The target is a heme-binding protein from Erwinia, or possibly one domain of it. The site is a mostly helical surface, with an aromatic patch flanked by charged side chains, and the binder is a nanobody. Structures and changes in binding all came from computation, and no experiment checked them.

Target sequence: MSGYNAVVSSQPEGWSDKTVASQIQPSRSFKLADALLLGQFVREHAAEFGVPVVFSMVDAQGTQRHFFSMDHAMLISHQLAYQKAWTAASLRMTTEKLGQQVQPDMELAGLQYTPGICCIGGGLPFWSGGQLLGAVGVSGGRVYQDIAIARFALAQFSRTRYPLEYSHHYKELACIQAQRG

Starting nanobody, numbered sequentially rather than by an antibody scheme: DVQLVESGGGSVQAGGSLRLSCAASGKDLFYYQMGWFRQAPGKEREGVAAGRFALGKTYYADSVKGRFTVSLDNAENTVYLQMNSLKPEDTALYYCAAVEYLPKPSLNPKEYDYWGQGTQVTVSS

Co-folded model of the target and the binder:
């Protein structure tokens, strides 16, 4: 974890291993320019639905990288968009799927009461080559609209910029496994 | 990946009706653009109908407008093509197809990513 760039030209040497996926990812990170482009797609699809939304994007470490509020977006959506993004990145799970997992008598039912957790659909994590890049949160319309706007924007990004994976990996959720330990 | 399976094809007399089904596993079709396509022997595959269900929008080829209706059953994750007033010219192998994103609606088969294996519809005089 410590100072990888504190030592002169700190290039990670093990990354040249020919084992397929890991060496393909030496520099794949979700740049600010990528976050801005994804936000543009969200805004465009929100306009297509006629719904003013708030958008948040966090990286794999939970740091917000981009945020905007469309004119007339609801006050609560400013908080919810961030919470949806953060929750999705933290759990590597869509907030829609999490909403299903917090139902009464489900193992994660208590998680919905944890400060900062949002169990309302519209938060979607995304990966490239199996590596989590971050998550998007959309809030402002009906829940299905928030989800659709985020999905359409991620699909558009995947088709025009570089491929993303954004609607799976639930059964590989490390957070659930860690809680059992 | 989404896997699509068509059913409901068969033989019917001209003027009759038939409903095709396209069921998917693993992925929620509500968030996809779904299309129905058909191919008669010796002809190119052509678009019949499409739906962007999250936006509540449907699209039809001129040859089927007013006779065919595309719809989605969210609970069954199944897209339907209701075909009324069938004509011998509607005889073809019918396919459903899916794509997550298109910049604009399309009945062009080349723009769809996932395809079923097809179901035969035969309309006799």
């Amino acid at each position: 974890m410590s100072g990888y760039n504190a030592v002169v030209s700190s290039q990670p040497e093990g990354w040249s291993d020919k084992t397929v996926a890991s060496q393909i990812q030496p520099s794949r990170s979700f740049k600010l320019a990528d976050a801005l482009l994804l936000g543009q797609f969200v805004r465009e699809h929100a306009a297509e639905f006629g719904v003013p939304v708030v958008f948040s994007m966090v990286d794999a470490q939970g740091t917000q990288r981009h945020f905007f509020s469309m004119d007339h977006a609801m006050l609560i959506s400013h908080q919810l968009a961030y919470q949806k993004a953060w929750t999705a990145a933290s759990l590597r799970m869509t907030t829609e799927k999490l909403g299903q997992q917090v139902q009464p008598d489900m193992e994660l039912a208590g998680l919905q009461y944890t400060p900062g957790i949002c169990c309302i659909g519209g938060g979607l994590p995304f990966w490239s080559g199996g590596q989590l890049l971050g998550a998007v949160g959309v809030s402002g319309g009906r829940v299905y609209q928030d989800i659709a706007i985020a999905r359409f924007a991620l699909a558009q990004f995947s088709r025009t910029r570089y491929p993303l994976e954004y609607s799976h990996h639930y059964k590989e959720l490390a957070c659930i496994q860690a809680q059992r330990g | 990946d989404v896997q699509l399976v068509e059913s409901g094809g068969g033989s019917v007399q001209a003027g009759g009706s038939l409903r095709l089904s396209c069921a998917a596993s693993g992925k929620d079709l509500f968030y996809y653009q779904m299309g129905w396509f058909r191919q008669a022997p010796g002809k190119e595959r052509e678009g019949v109908a499409a739906g962007r269900f999250a936006l509540g929008k449907t699209y039809y080829a001129d040859s089927v407008k007013g006779r065919f209706t595309v719809s989605l059953d969210n609970a069954e994750n199944t897209v339907y093509l209701q075909m009324n007033s069938l004509k011998p010219e509607d005889t073809a192998l019918y396919y459903c197809a899916a794509v997550e994103y298109l910049p604009k609606p399309s009945l062009n088969p080349k723009e769809y990513d996932y395809w079923g294996q097809g179901t035969q519809v035969t309309v006799s005089s």

In the starting model, CDR1 rested on the target's Tyr144, Ile147, Ala148 and Arg151, CDR2 covered Glu48, Phe49 and Phe152, and CDR3 reached His45, Arg159 and Tyr166. Every substitution below was in the nanobody and was made on the best design so far.

The first mutant, Glu100 to Gln in CDR3, scored far below the starting design. The glutamate had formed a salt bridge with the target's Arg151 and a hydrogen bond to Tyr166. Glutamine has a similar shape but no charge, and the mutant could not be placed reliably, suggesting that the charge helped anchor this pose.

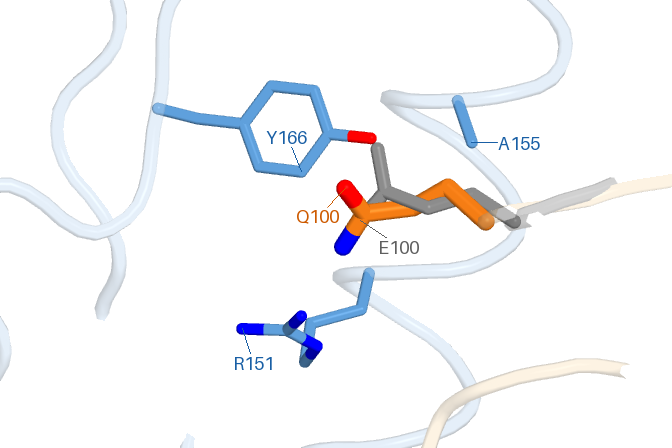
Glu100 to Gln near the target's Arg151, Ala155 and Tyr166, with the old side chain gray, the new one orange and target residues blue. Here and below, any dashes link polar atoms that lie close in one sampled model; the text counts only contacts that most of the models share.

Ala54 to Leu in CDR2 also scored far below the start. Alanine had only grazed the target's Phe49, Tyr144, Ala148 and Phe152. Leucine suits such greasy surroundings chemically, but no dependable pose emerged, so its shape may have been a poor fit.

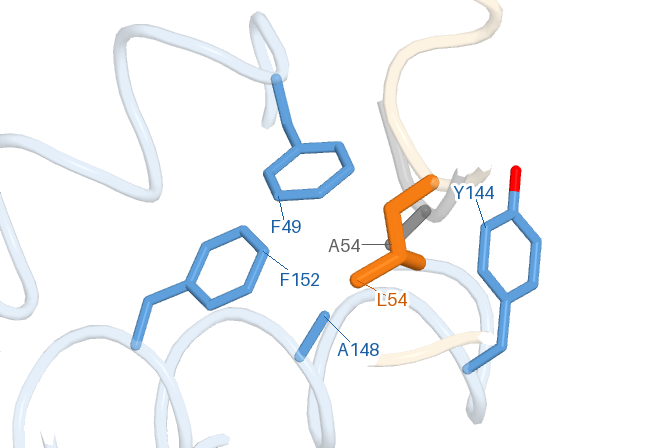
Ala54 to Leu beside the target's Phe49, Tyr144, Ala148 and Phe152.

Combining Tyr31 to Phe, Gln33 to Glu and Glu111 to Lys gave a score below the start. Phe31 kept tyrosine's packing against the target's Ile147, Ala148 and Arg151, position 33 stayed out of contact, and the pose shifted. Lysine put a positive charge near the target's Arg159, a possible cost that was not tested alone.

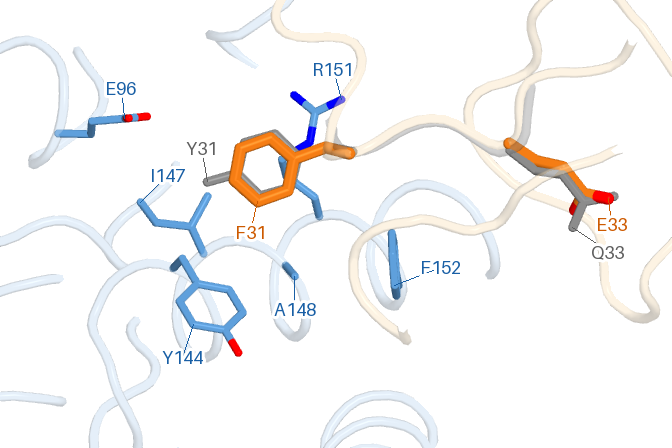
Tyr31 to Phe and Gln33 to Glu, with the target's Tyr144, Ile147, Ala148 and Arg151.

With Tyr101 to Phe, Glu111 to Asn and Asp113 to Gly, the score fell far below the start, and the binding position became uncertain. Tyr101 had lain across the target's His45, Ala155, Gln156 and Arg159, hydrogen bonding to Gln156, while Asp113 had paired with Arg159. Losing the hydroxyl, the acids or both could have been responsible.

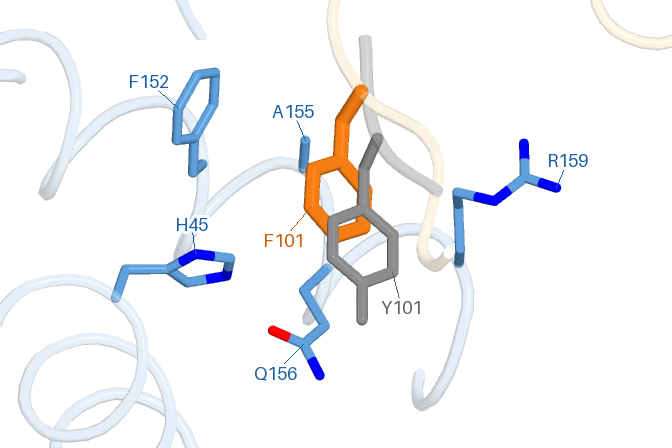
Tyr101 to Phe among the target's His45, Phe152, Ala155, Gln156 and Arg159.

Leu55 to Ile landed far below the start. Leucine had packed against the target's Glu48, Phe49 and Phe152, and the mutant had no trustworthy pose. Isoleucine branches closer to the backbone, which may have been awkward in this version of CDR2.

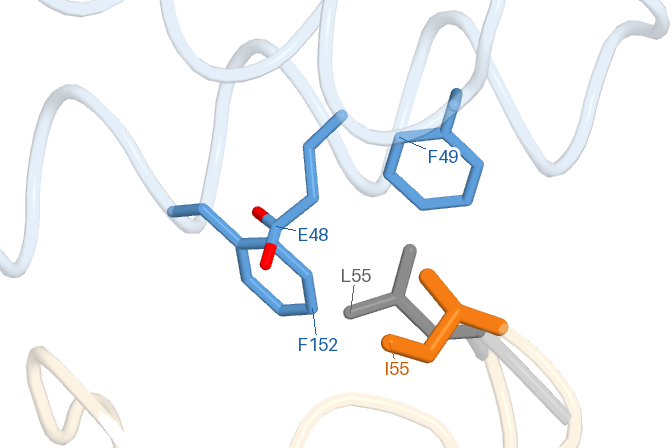
Leu55 to Ile, overlaid on the earlier pose beside the target's Glu48, Phe49 and Phe152.

A mutant carrying Tyr31 to Asp, Ala54 to Asp and Tyr101 to Met scored far below the start and could not be positioned with confidence. It removed two packing rings and introduced charges where the target offered largely nonpolar contact, which probably made burial costly.

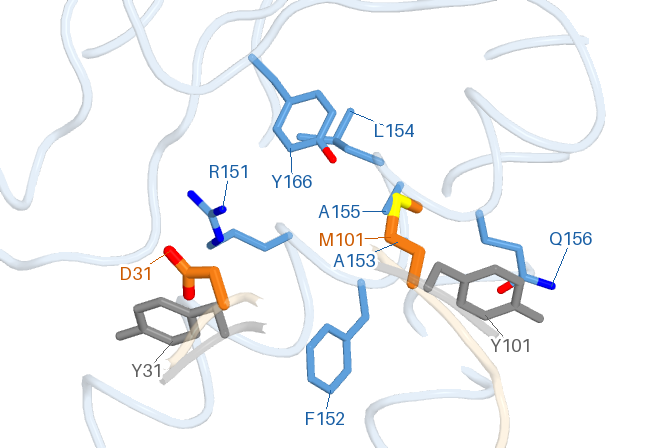
Tyr101 to Met and Tyr31 to Asp, overlaid on the earlier pose near the target's Arg151, Phe152, Gln156 and Tyr166.

Tyr31 to His, Tyr32 to Asp and Arg52 to Ala together came in far below the start, again without a reliable pose. Arg52 had formed a salt bridge with the target's Glu48, which alanine cannot do. CDR1 also traded tyrosines near the target's Arg151 for smaller polar residues, so the cause was unclear.

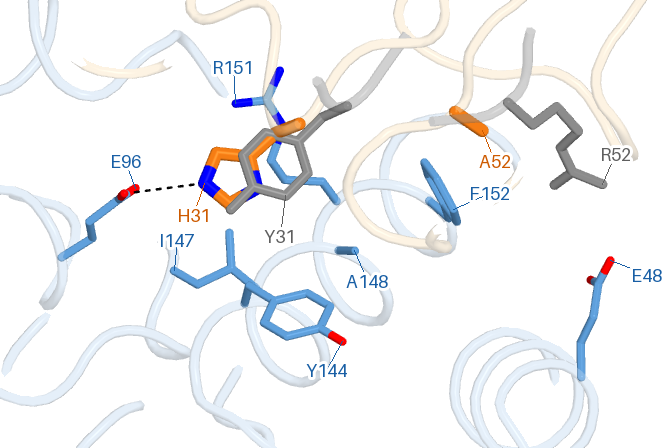
Tyr31 to His and Arg52 to Ala, with the target's Glu48, Ile147, Ala148 and Arg151.

On its own, Asp113 to Leu scored far below the start. Its salt bridge with the target's Arg159 vanished, and leucine made no lasting contact. The binder's Glu111 took over the pairing, but Glu100 lost its hold on the target's Tyr166. The aspartate may have helped position the whole loop.

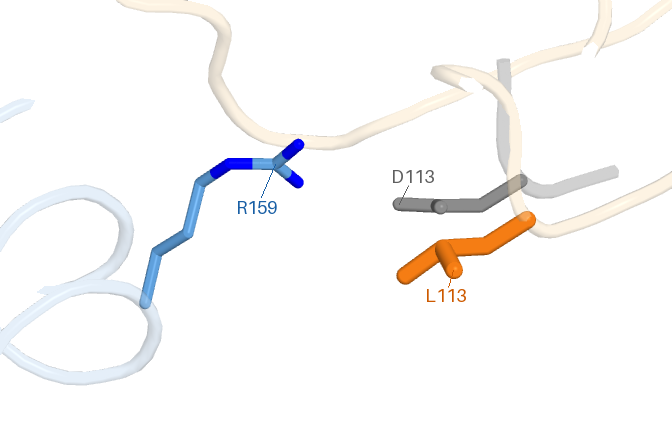
Asp113 to Leu beside the target's Arg159.

Tyr31 to Phe, Ala54 to Val and Ser106 to Pro scored above the start, and all three were carried forward. In a shifted pose, Val54 packed against the target's Phe49, Tyr144 and Phe152, which alanine had merely brushed. Phe31 left Ile147 and gained Tyr170 and Ile176, while position 106 stayed off the target. The binder's Tyr101 picked up Phe152 and moved its hydrogen bond from Gln156 to Arg159. Filling the aromatic patch with a compact side chain is a plausible explanation, though valine was not tested alone.

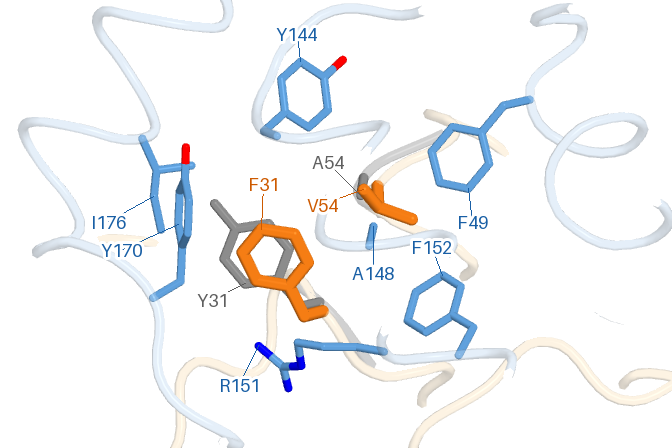
Tyr31 to Phe and Ala54 to Val, with the old binder laid onto the new pose near the target's Phe49, Tyr144, Phe152, Tyr170 and Ile176.

Pro103 to Thr in CDR3 scored above that mutant and became the best design so far. Neither residue touched the target consistently, so the contacts did not explain the gain.

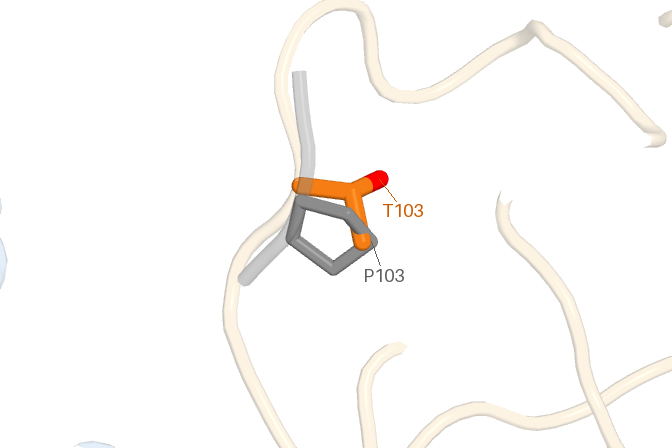
Pro103 to Thr, with no target residue close enough to be drawn.

Arg52 to Asn, Lys110 to Met and Asp113 to Ile took the score below the best design so far. Position 52 lost its salt bridge to the target's Glu48, and position 110 its backbone hydrogen bond to Arg159. Ile113 still packed against Arg159 but could not pair with its charge. As the pose shifted, the binder's Glu100 replaced Glu111 as a partner for that arginine, apparently without making up the losses.

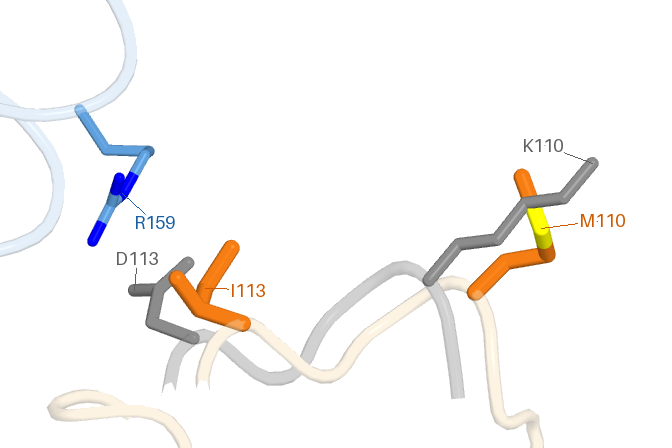
Asp113 to Ile and Lys110 to Met near the target's Arg159.

The mutant with Val54 to Ile, Leu55 to Ile and Val99 to Thr scored above the best design so far and replaced it. Ile54 kept valine's partners, the target's Phe49, Tyr144 and Phe152, with an extra carbon to bury. Ile55 stayed on Glu48 and Phe49, position 99 remained out of contact, and the binder's Leu102 gained packing against Phe49. Leu55 to Ile had been costly alone, so its effect seemed to depend on its neighbors or the pose.

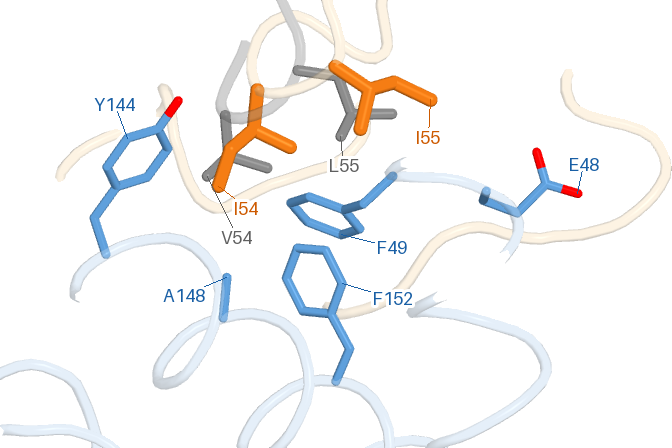
Val54 to Ile and Leu55 to Ile against the target's Glu48, Phe49, Tyr144 and Phe152.

Changing Glu100 to Leu, Tyr101 to His and Tyr112 to Phe dropped the score far below the best design so far, with no convincing pose. Leucine cannot reproduce glutamate's hydrogen bond to the target's Tyr166, and histidine probably covered less of the stretch from His45 to Arg159. Tyr112 had made only glancing contact.

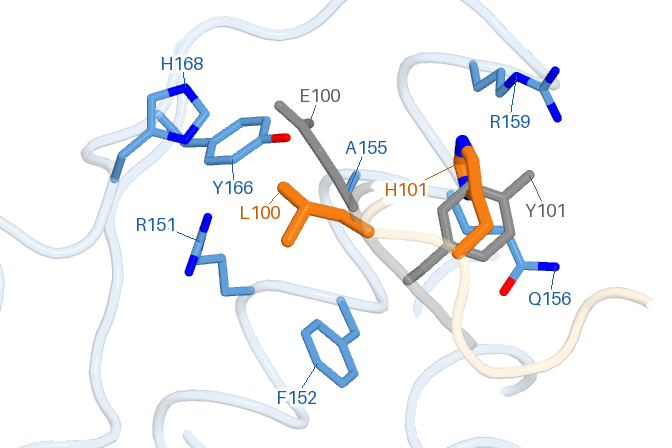
Tyr101 to His and Glu100 to Leu, overlaid on the earlier pose near the target's Phe152, Gln156, Arg159 and Tyr166.

Asp28 to Gln, Phe31 to Met and Ile55 to Leu scored about level with the best design so far and were not kept. Position 28 lost a salt bridge with the target's Arg180 and packing against Leu173 and Ile176. Met31 added Arg151 and Tyr170 to its contact with Ala148, and Leu55 kept isoleucine's partners. Either gains offset losses, or these positions were forgiving.

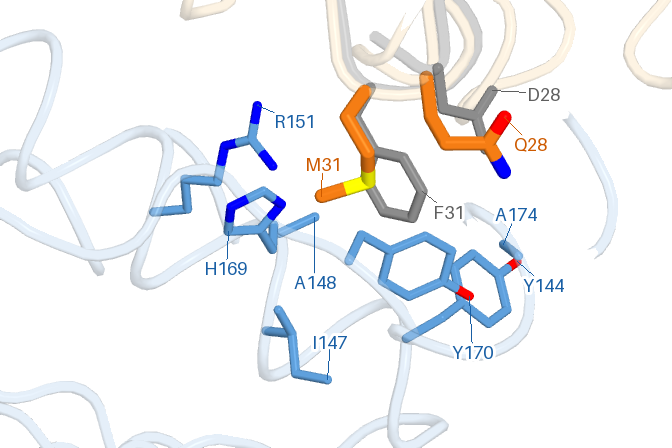
Phe31 to Met and Asp28 to Gln near the target's Ala148, Arg151 and Tyr170.

Ile54 to Thr, Ile55 to Trp and Tyr101 to Thr scored far below the best design so far and left the pose unresolved. A hydroxyl at 54 faced the target's aromatic patch, a bulky ring at 55 may have crowded Phe49, and threonine lacked tyrosine's reach at 101. Any of these could have hurt.

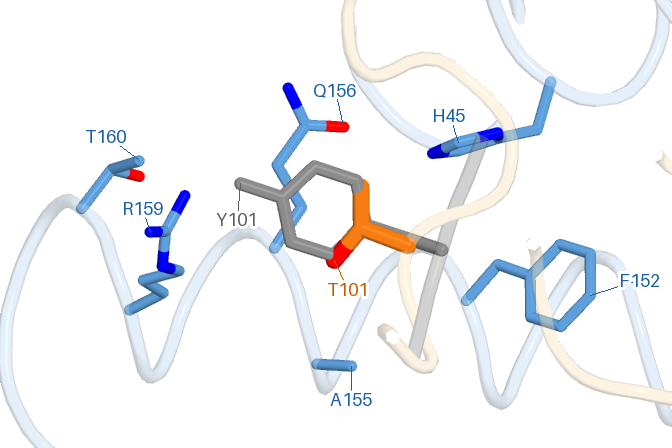
Tyr101 to Thr, overlaid on the earlier pose among the target's His45, Phe152, Gln156 and Arg159.

For Leu102 to Phe, Pro106 to Gly and Glu111 to Asp, the score was far below the best design so far. Phe102 kept the target's His45 and Phe152 but lost Glu48 and Phe49, and the binder's Tyr101 came away from His45 and Phe152, as though displaced by the new ring. The shorter Asp111 lost the salt bridge to the target's Arg159. Gly106 made no steady contact but may have loosened the loop.

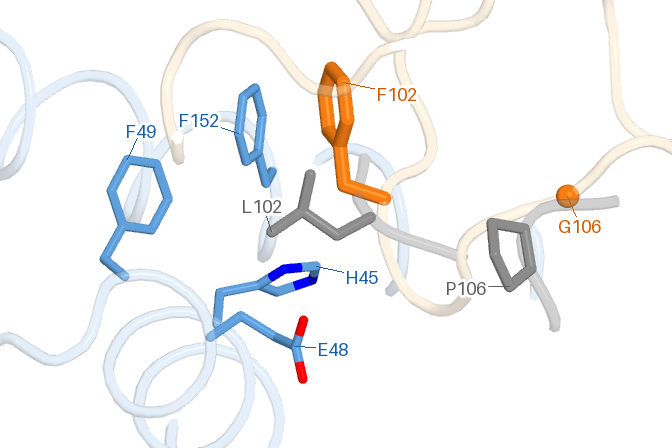
Leu102 to Phe and Pro106 to Gly, with the target's His45, Glu48, Phe49 and Phe152.

The best design overall carried Tyr31 to Phe, Ala54 to Ile, Leu55 to Ile, Val99 to Thr, Pro103 to Thr and Ser106 to Pro. It scored far above the start, with a confidently predicted interface.

Final sequence: DVQLVESGGGSVQAGGSLRLSCAASGKDLFFYQMGWFRQAPGKEREGVAAGRFIIGKTYYADSVKGRFTVSLDNAENTVYLQMNSLKPEDTALYYCAATEYLTKPPLNPKEYDYWGQGTQVTVSS

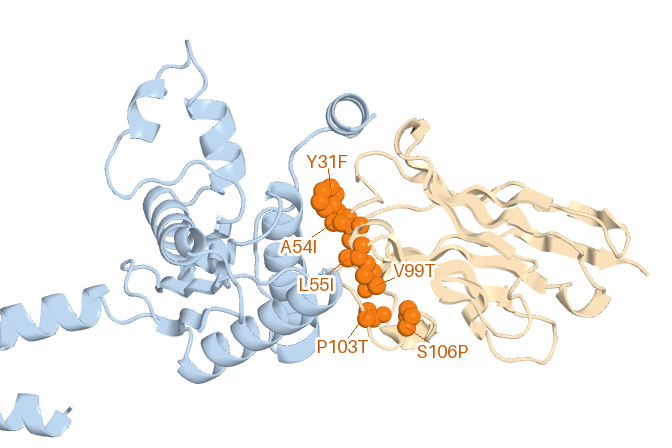
The final complex, with the target pale blue, the binder pale orange and the side chains that differ from the start as orange spheres.

The predictions favor a binder that covers the target's Phe49, Tyr144 and Phe152 with aliphatic side chains: valine or isoleucine at 54, supported by isoleucine or leucine at 55 and leucine at 102. They favor tyrosine at 101, spanning the target's His45 to Arg159, and glutamate at 100, facing Tyr166. Around this core they favor complementary charges, with the binder's Arg52 and Lys104 meeting the target's Glu48, and its Glu111 and Asp113 meeting Arg159. Positions 28 and 31 appear more flexible, and threonine is preferred to proline at 103 for reasons the contacts do not show.

The clearest things to avoid, each tested alone on the starting design, are neutralizing Glu100 or Asp113, placing leucine at 54, and placing isoleucine at 55 with the rest of the binder unchanged. Combined substitutions also caution against polar residues at 54, large rings at 55 or 102, and any replacement of Tyr101.